# Design review of a minibinder against a Pseudomonadota helicase

The target is a helicase from Pseudomonadota, possibly a single domain of it.

Target sequence: MKFKLLLWILAKLLQRAIHKDAQCARYVKNRTLEFQIQTSDGAGRHFHIGNGKVRSAAGLTTSPQFTLIFKDAAKGFAVLSAKESKDAFLNALRSEELVICGDFVEVLWFQGLTDFLQPQK

Starting binder sequence: SKEAEELLKAIEEVQYYDEDALDFLFELVKKKFPPKVAEKAREIFEKMKKLIKEFKKDEENAEEKKEEYKSEFEKLKEELKKVLQ

The predicted pose of the binder on its target:
Amino acid sequence: MKFKLLLWILAKLLQRAIHKDAQCARYVKNRTLEFQIQTSDGAGRHFHIGNGKVRSAAGLTTSPQFTLIFKDAAKGFAVLSAKESKDAFLNALRSEELVICGDFVEVLWFQGLTDFLQPQK
Amino acid sequence: SKEAEELLKAIEEVQYYDEDALDFLFELVKKKFPPKVAEKAREIFEKMKKLIKEFKKDEENAEEKKEEYKSEFEKLKEELKKVLQ
């Protein structure tokens, strides 16, 4: 399964959006956020957004502001690669294939950030 | 609980134009609160969603009535917070 690669690509896509889209850069300006995305068996990456930069590393961190927990890697891949990201997140939450822990204010902010990853069409 | 407190903070941050945030928050309310509390909250969430839809449909008057929509939305947020306490 390609979950680790997808999460690495996610970090690169977020950094690309910040670089290419001035509105995205403004959206993340002055924000500091540490979060992680994992499967229920503990495989995942943690992410740090700060000073307009996105960094990620394999594995989990001890004090993430929030954690997205997918039932398994296949589900995590399907949701994170979905064309309609907001709908995919909501449906996964409804079906309990996604569990969200931590700071829900920051999760809402992150959802807003993912809008910048969607193509215009 | 701590998660309930975080959810109430998130509800305080929701804006009168953001229907997606309401859908997200309601799903969390259903998971974190007892079913009877969640059902009372559902009615208020539906009122809030209706208000957002009315605001979006009222394009010609939206700027003129903006503060009226915001005020009604904030009243519903307070009602929601009381139900969830």

All structures here, and the effects of every edit, are computed predictions rather than measurements.

Step 1. Predicted affinity after changing binder glutamate 3 to aspartate stands far below that of the parent, the best design so far. Glu3, in helix 1, only grazes target Ile100, Cys101 and Phe104. Aspartate keeps the charge on a shorter side chain, but the variant cannot be placed reliably on the target, so its contacts cannot explain the loss. The edit is dropped.

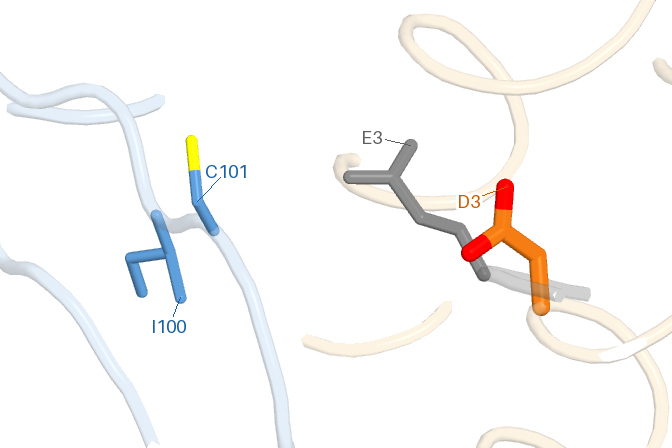
Glutamate 3 to aspartate, with the old side chain in gray, the new one in orange, and target Ile100 and Cys101 in blue. Each close-up shows one of several predicted models, with close polar atoms joined by dashes; the description keeps to bonds found in a majority of the models.

Step 2. Following the edit of phenylalanine 26 to tryptophan, the complex shows improved predicted binding. Neither ring at this helix 2 position makes lasting contact with the target, and binder Lys31 loses its hydrogen bond to the backbone of target Leu93. The contacts do not account for the gain. Trp26 is carried forward.

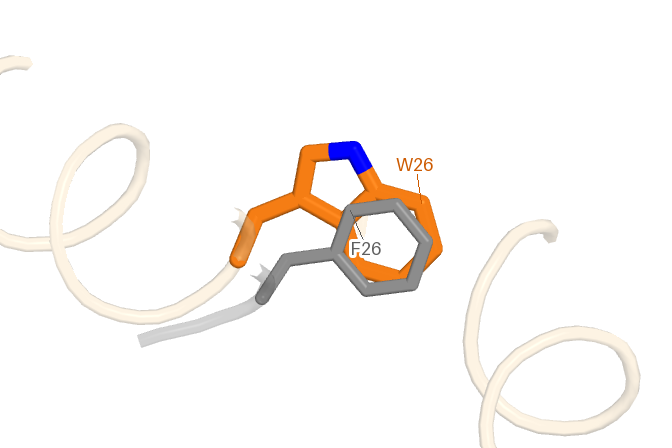
Phenylalanine 26 to tryptophan, with no target residue near enough to draw.

Step 3. The glutamate 3 to arginine mutant looks like a setback in the prediction. In the current parent, Glu3 rests against target Phe104, while the longer, positive arginine leaves the binder without a dependable modelled position. The start of helix 1 may be sensitive to both length and charge. Glu3 stays.

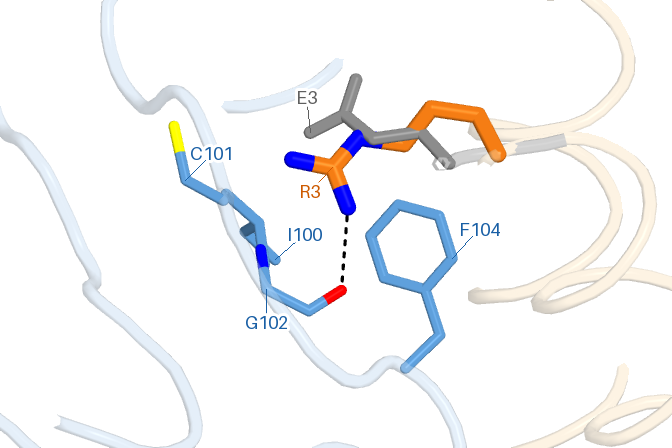
Glutamate 3 to arginine, beside target Ile100, Cys101, Gly102 and Phe104.

Step 4. The glutamate 13 to phenylalanine variant is one to drop, as it is predicted to bind far worse. Glu13, in helix 1, lies against target Val105. A hydrophobic ring might seem a natural partner for valine, yet no trustworthy arrangement of the complex emerges. The site may need a flexible, polar side chain that can touch the valine while keeping its tip in water.

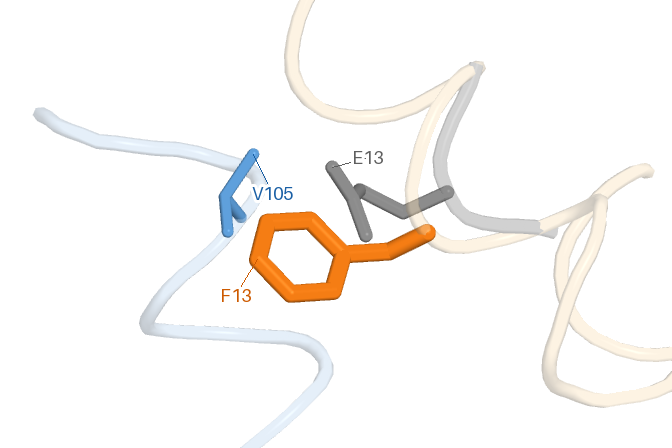
Glutamate 13 to phenylalanine, beside target Val105.

Step 5. Changing lysine 9 to phenylalanine appears severely detrimental to predicted binding. Lys9 sits a helical turn from Glu13 and only brushes target Val105. With Phe9, the binder's placement is again uncertain, which suggests that this edge of helix 1 is a poor place to trade a charge for an aromatic ring. The parent keeps Lys9.

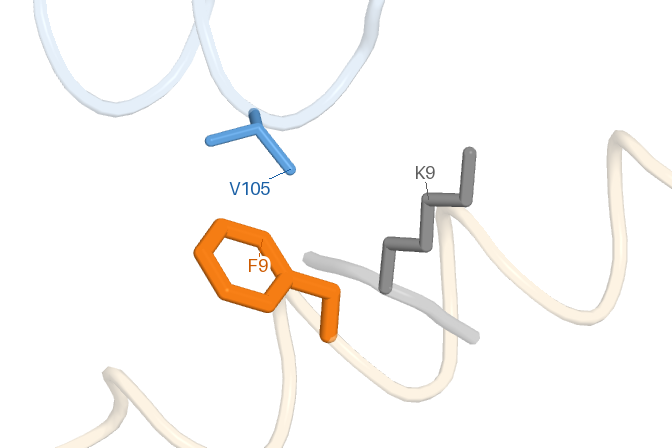
Lysine 9 to phenylalanine, beside target Val105.

Step 6. Together, glutamate 3 to aspartate, glutamate 6 to arginine and aspartate 23 to asparagine strengthen predicted binding. In helix 1, Glu6 holds a negative charge near target Asp103, whereas Arg6 lies against target Gly102 and Phe104. Asp3 keeps the contact with target Phe104, and Asn23 in helix 2 keeps the one with target Leu90. Binder Lys31 now leans on target Leu93 and regains the hydrogen bond to its backbone. Relief of charge repulsion is a plausible cause, but no edit is isolated here. All three are carried forward, including the Asp3 that fares so poorly alone in step 1.

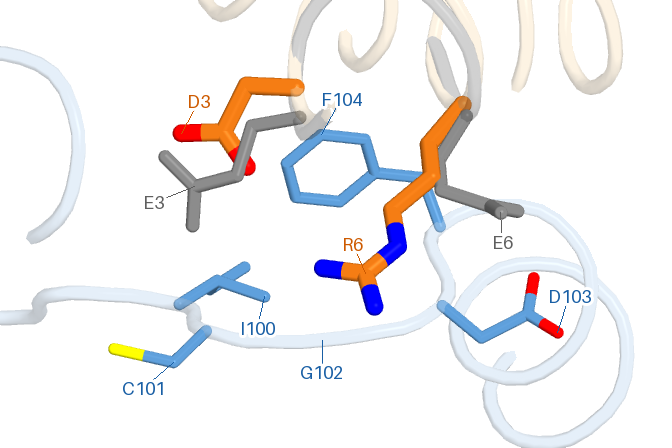
Glutamate 6 to arginine and glutamate 3 to aspartate, along the target stretch from Ile100 to Phe104.

Step 7. Modelled affinity after changing glutamate 27 to histidine stands far below that of the parent. Glu27, in helix 2, touches target Leu93 and Arg94 and forms a salt bridge with the arginine. His27 still touches Arg94 and hydrogen bonds to it, but loses both the bridge and the Leu93 contact. A mostly neutral ring is probably a poor substitute for a carboxylate opposite this positive charge. Glu27 stays.

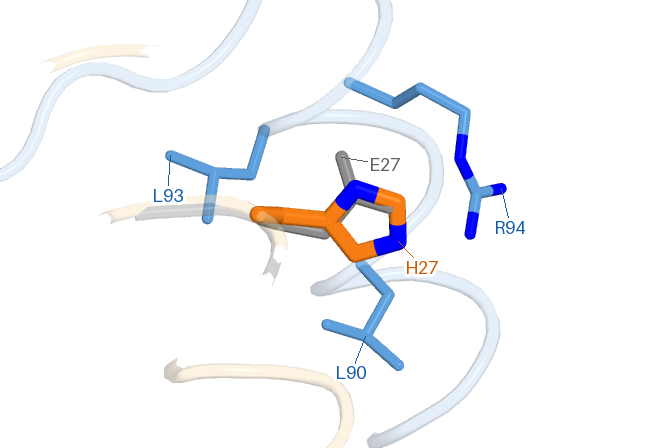
Glutamate 27 to histidine, with target Leu90, Leu93 and Arg94.

Step 8. Following the edit of isoleucine 52 to valine, the complex shows improved computed binding. The position is in helix 3, and neither side chain has a persistent contact with the target. Removing a methyl group may adjust how the binder's own helices settle together, but the interface offers no explanation. Val52 joins the parent.

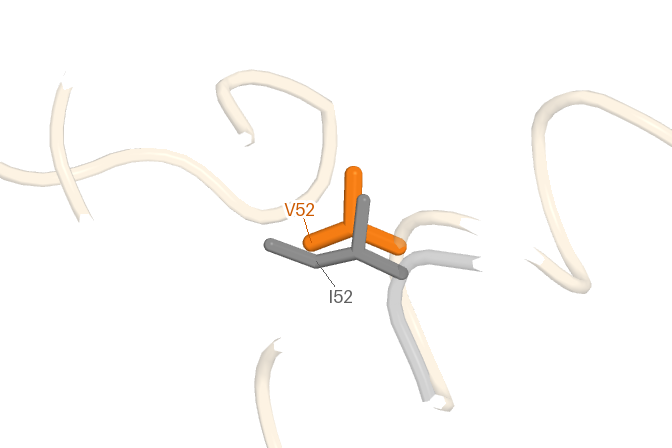
Isoleucine 52 to valine, with no target residue close enough to show.

Step 9. The mutant combining leucine 7 to isoleucine, glutamate 68 to isoleucine and glutamate 74 to aspartate looks like a large step backward in predicted binding. Ile7, in helix 1, meets target Phe104 as Leu7 does, and the two helix 4 positions make no steady target contact before or after. The losses appear in helix 2, where binder Phe24 leaves target Phe89 and binder Leu25 leaves target Leu108. The binder may be seated differently, though this step cannot say which edit is responsible. None is kept.

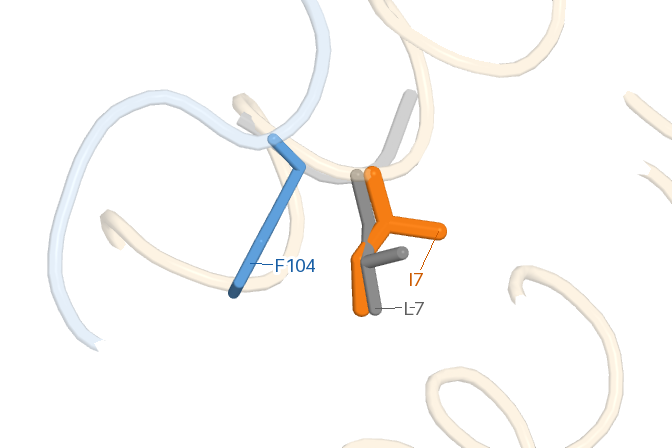
Leucine 7 to isoleucine within the combined variant, beside target Phe104.

Step 10. The variant with leucine 7 to isoleucine alone is also one to drop, with far worse predicted binding. Leu7 sits against target Phe104, while the Ile7 binder has no reliable placement. Isoleucine branches closer to the backbone and favors helices less, so it may fit poorly despite its identical mass. This edit could be enough to explain step 9, leaving the effect of the helix 4 edits unknown.

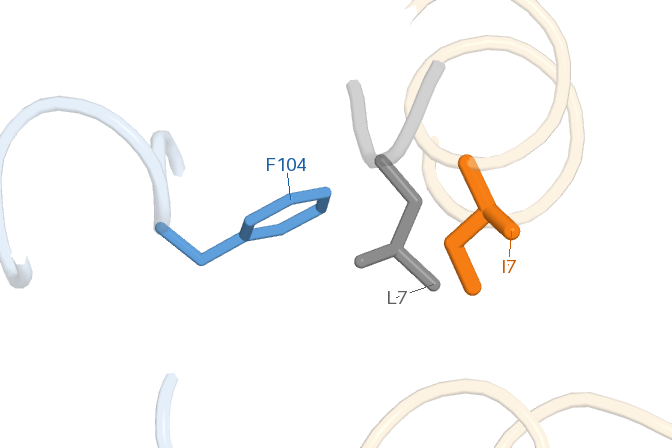
Leucine 7 to isoleucine as a single edit, beside target Phe104.

Step 11. Changing aspartate 20 to tryptophan appears beneficial to predicted binding. Asp20, in helix 2, forms a salt bridge with target Lys86 but also sits near the like charge of target Asp115. Trp20 hydrogen bonds to the Lys86 backbone and spreads across target Lys86, Phe89, Leu90 and Gln111. Binder Phe24 exchanges target Gln111 for Leu90, while binder Asn23 and Leu25 lose touch with target Leu90 and Leu108, respectively. Covering this largely nonpolar patch and removing the repulsion probably outweigh the lost bridge. Trp20 is carried forward.

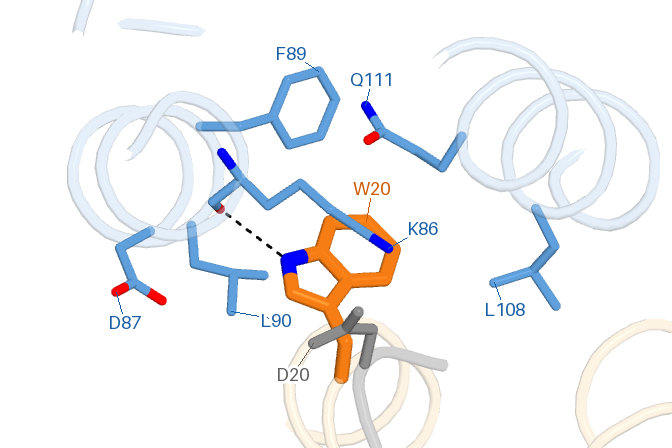
Aspartate 20 to tryptophan, among target Lys86, Asp87, Phe89, Leu90, Leu108 and Gln111.

Step 12. Together, arginine 6 to lysine, alanine 21 to isoleucine and lysine 32 to glutamate weaken predicted binding. Lys6 retains the contact with target Phe104 but not Gly102. In helix 2, Ile21 and Glu32 give up their predecessors' faint contacts with target Leu108 and Phe104, respectively. Binder Lys31 loses its hold on target Leu93, hydrogen bond included, and binder Asn23 replaces Phe24 against target Leu90. The decline cannot be assigned to any one edit, and the parent stays.

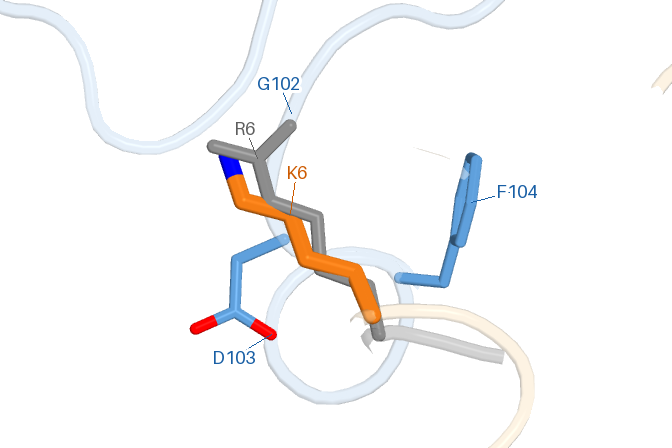
Arginine 6 to lysine, beside target Gly102, Asp103 and Phe104.

Step 13. Expected affinity after changing lysine 31 to glutamine stands about level with that of the parent. Lys31, in helix 2, hydrogen bonds to the backbone of target Leu93 and forms a salt bridge with target Glu96. Gln31 instead bonds to the target backbone at Leu98 and Ile100 and touches Val99. Binder Leu28 moves from target Leu93 to Ile100, binder Lys32 gains a hydrogen bond to the Ile100 backbone and contact with Phe104, and binder Ala10 leaves target Val105. Gains and losses seem to cancel, and Lys31 is retained.

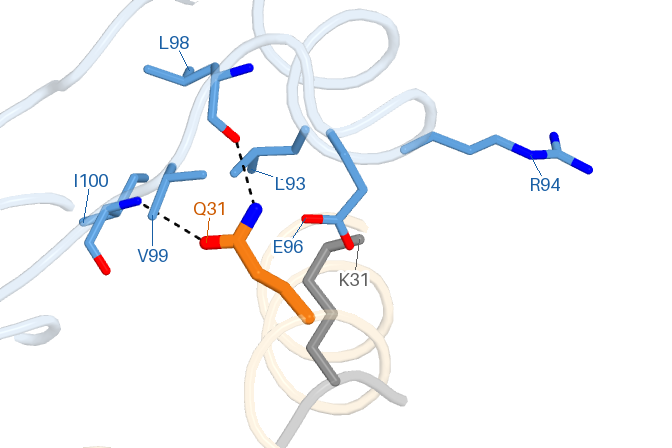
Lysine 31 to glutamine, with target Leu93, Arg94, Glu96, Leu98, Val99 and Ile100.

Step 14. Following the edits of aspartate 3 to glutamate, tryptophan 20 to aspartate and leucine 22 to valine, the complex shows greatly impaired predicted binding. Glu3, like Asp3, only skims the target, and position 22 in helix 2 has no steady contact either way. Asp20 recovers the salt bridge to target Lys86 but lacks tryptophan's broad coverage and backbone hydrogen bond. Among other shifts, binder Phe24 leaves target Leu90 and binder Leu28 leaves target Leu93. Step 11 makes the loss of Trp20 a likely contributor, though it is not isolated here. All three edits are dropped.

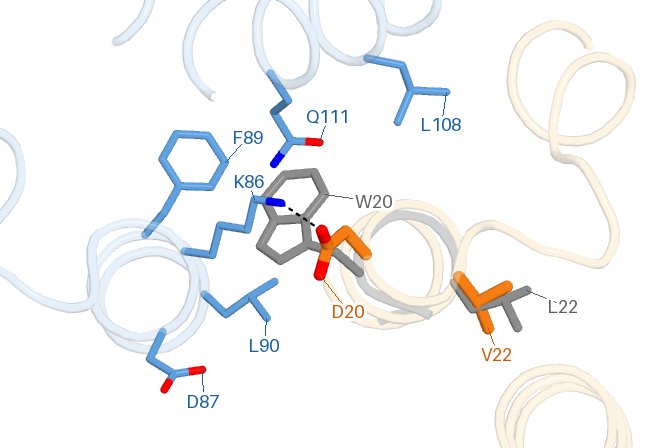
Tryptophan 20 to aspartate and leucine 22 to valine, with target Lys86, Asp87, Phe89, Leu90, Leu108 and Gln111.

Step 15. The leucine 7 to proline mutant looks like a step backward in modelled binding. Pro7 still touches target Phe104, and binder Lys32 now reaches it too. However, binder Arg6 loses target Gly102, and binder Ala10 loses target Phe104 and Val105. Proline cannot donate a helical backbone hydrogen bond, so it may distort helix 1 and displace these neighbors. Leu7 stays.

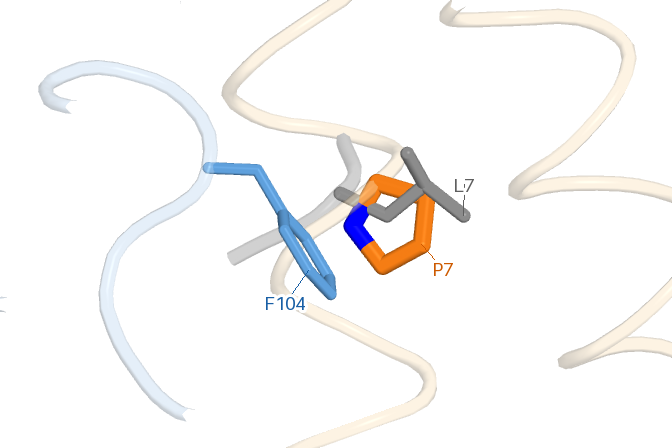
Leucine 7 to proline, beside target Phe104.

Step 16. The leucine 28 to phenylalanine variant is one to discard, as it is expected to bind far worse. Phe28, in helix 2, keeps leucine's contacts with target Leu93 and Phe104 and adds Ile100. Meanwhile, binder Ala10 and Glu13 both lose target Val105. The larger ring may wedge helix 1 away, a cost apparently not repaid by separating binder Lys30 from the like charge of target Arg94.

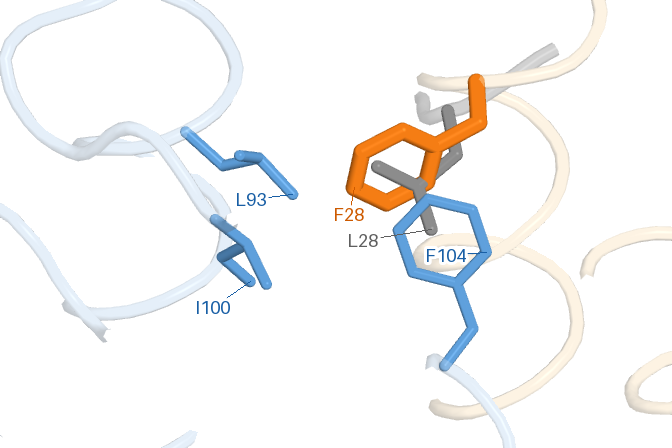
Leucine 28 to phenylalanine, with target Leu93, Ile100 and Phe104.

The best design overall comes from step 11 and is predicted to bind far better than the start, with a confidently modelled interface. It differs from the start by Asp3, Arg6, Trp20, Asn23, Trp26 and Val52.

Final binder sequence: SKDAERLLKAIEEVQYYDEWALNFLWELVKKKFPPKVAEKAREIFEKMKKLVKEFKKDEENAEEKKEEYKSEFEKLKEELKKVLQ

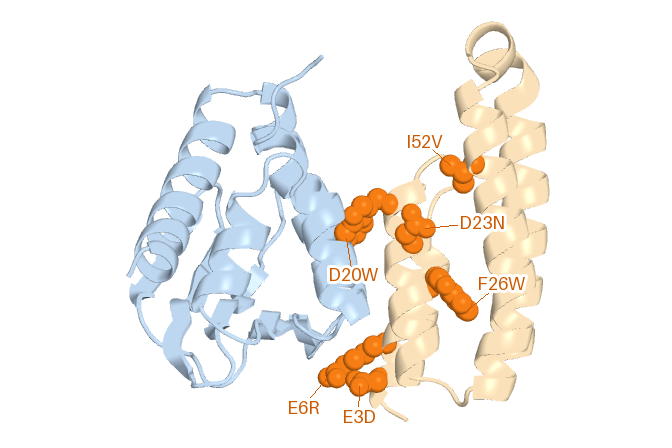
The final complex, with the target in pale blue, the binder in pale orange, and side chains that differ from the start as orange spheres.

The predictions favor a binder that covers this target's hydrophobic surface with two helices. On helix 2, they favor a large aromatic at position 20 over target Lys86, Phe89, Leu90 and Gln111. Binder Phe24, never itself edited, lies against target Phe89, Leu90, Leu93, Ile100, Val107 and Leu108. Leucine is preferred at binder positions 7 and 28, both against target Phe104, while the small Ala10 fits beside target Phe104 and Val105.

Around that center, the predictions favor flexible polar side chains: Glu13 beside target Val105, Glu27 paired with target Arg94, and either lysine or glutamine at position 31 to hydrogen bond to the target backbone. Arginine at position 6 avoids placing an acid near target Asp103, although its support comes only from combined edits. Trp26 and Val52 are favored for reasons the contacts do not reveal. The predictions argue against aromatic rings at binder positions 9, 13 and 28, isoleucine or proline at 7, and histidine in place of the acid at 27. They also call for caution at position 3, where aspartate and arginine each fare poorly as single edits.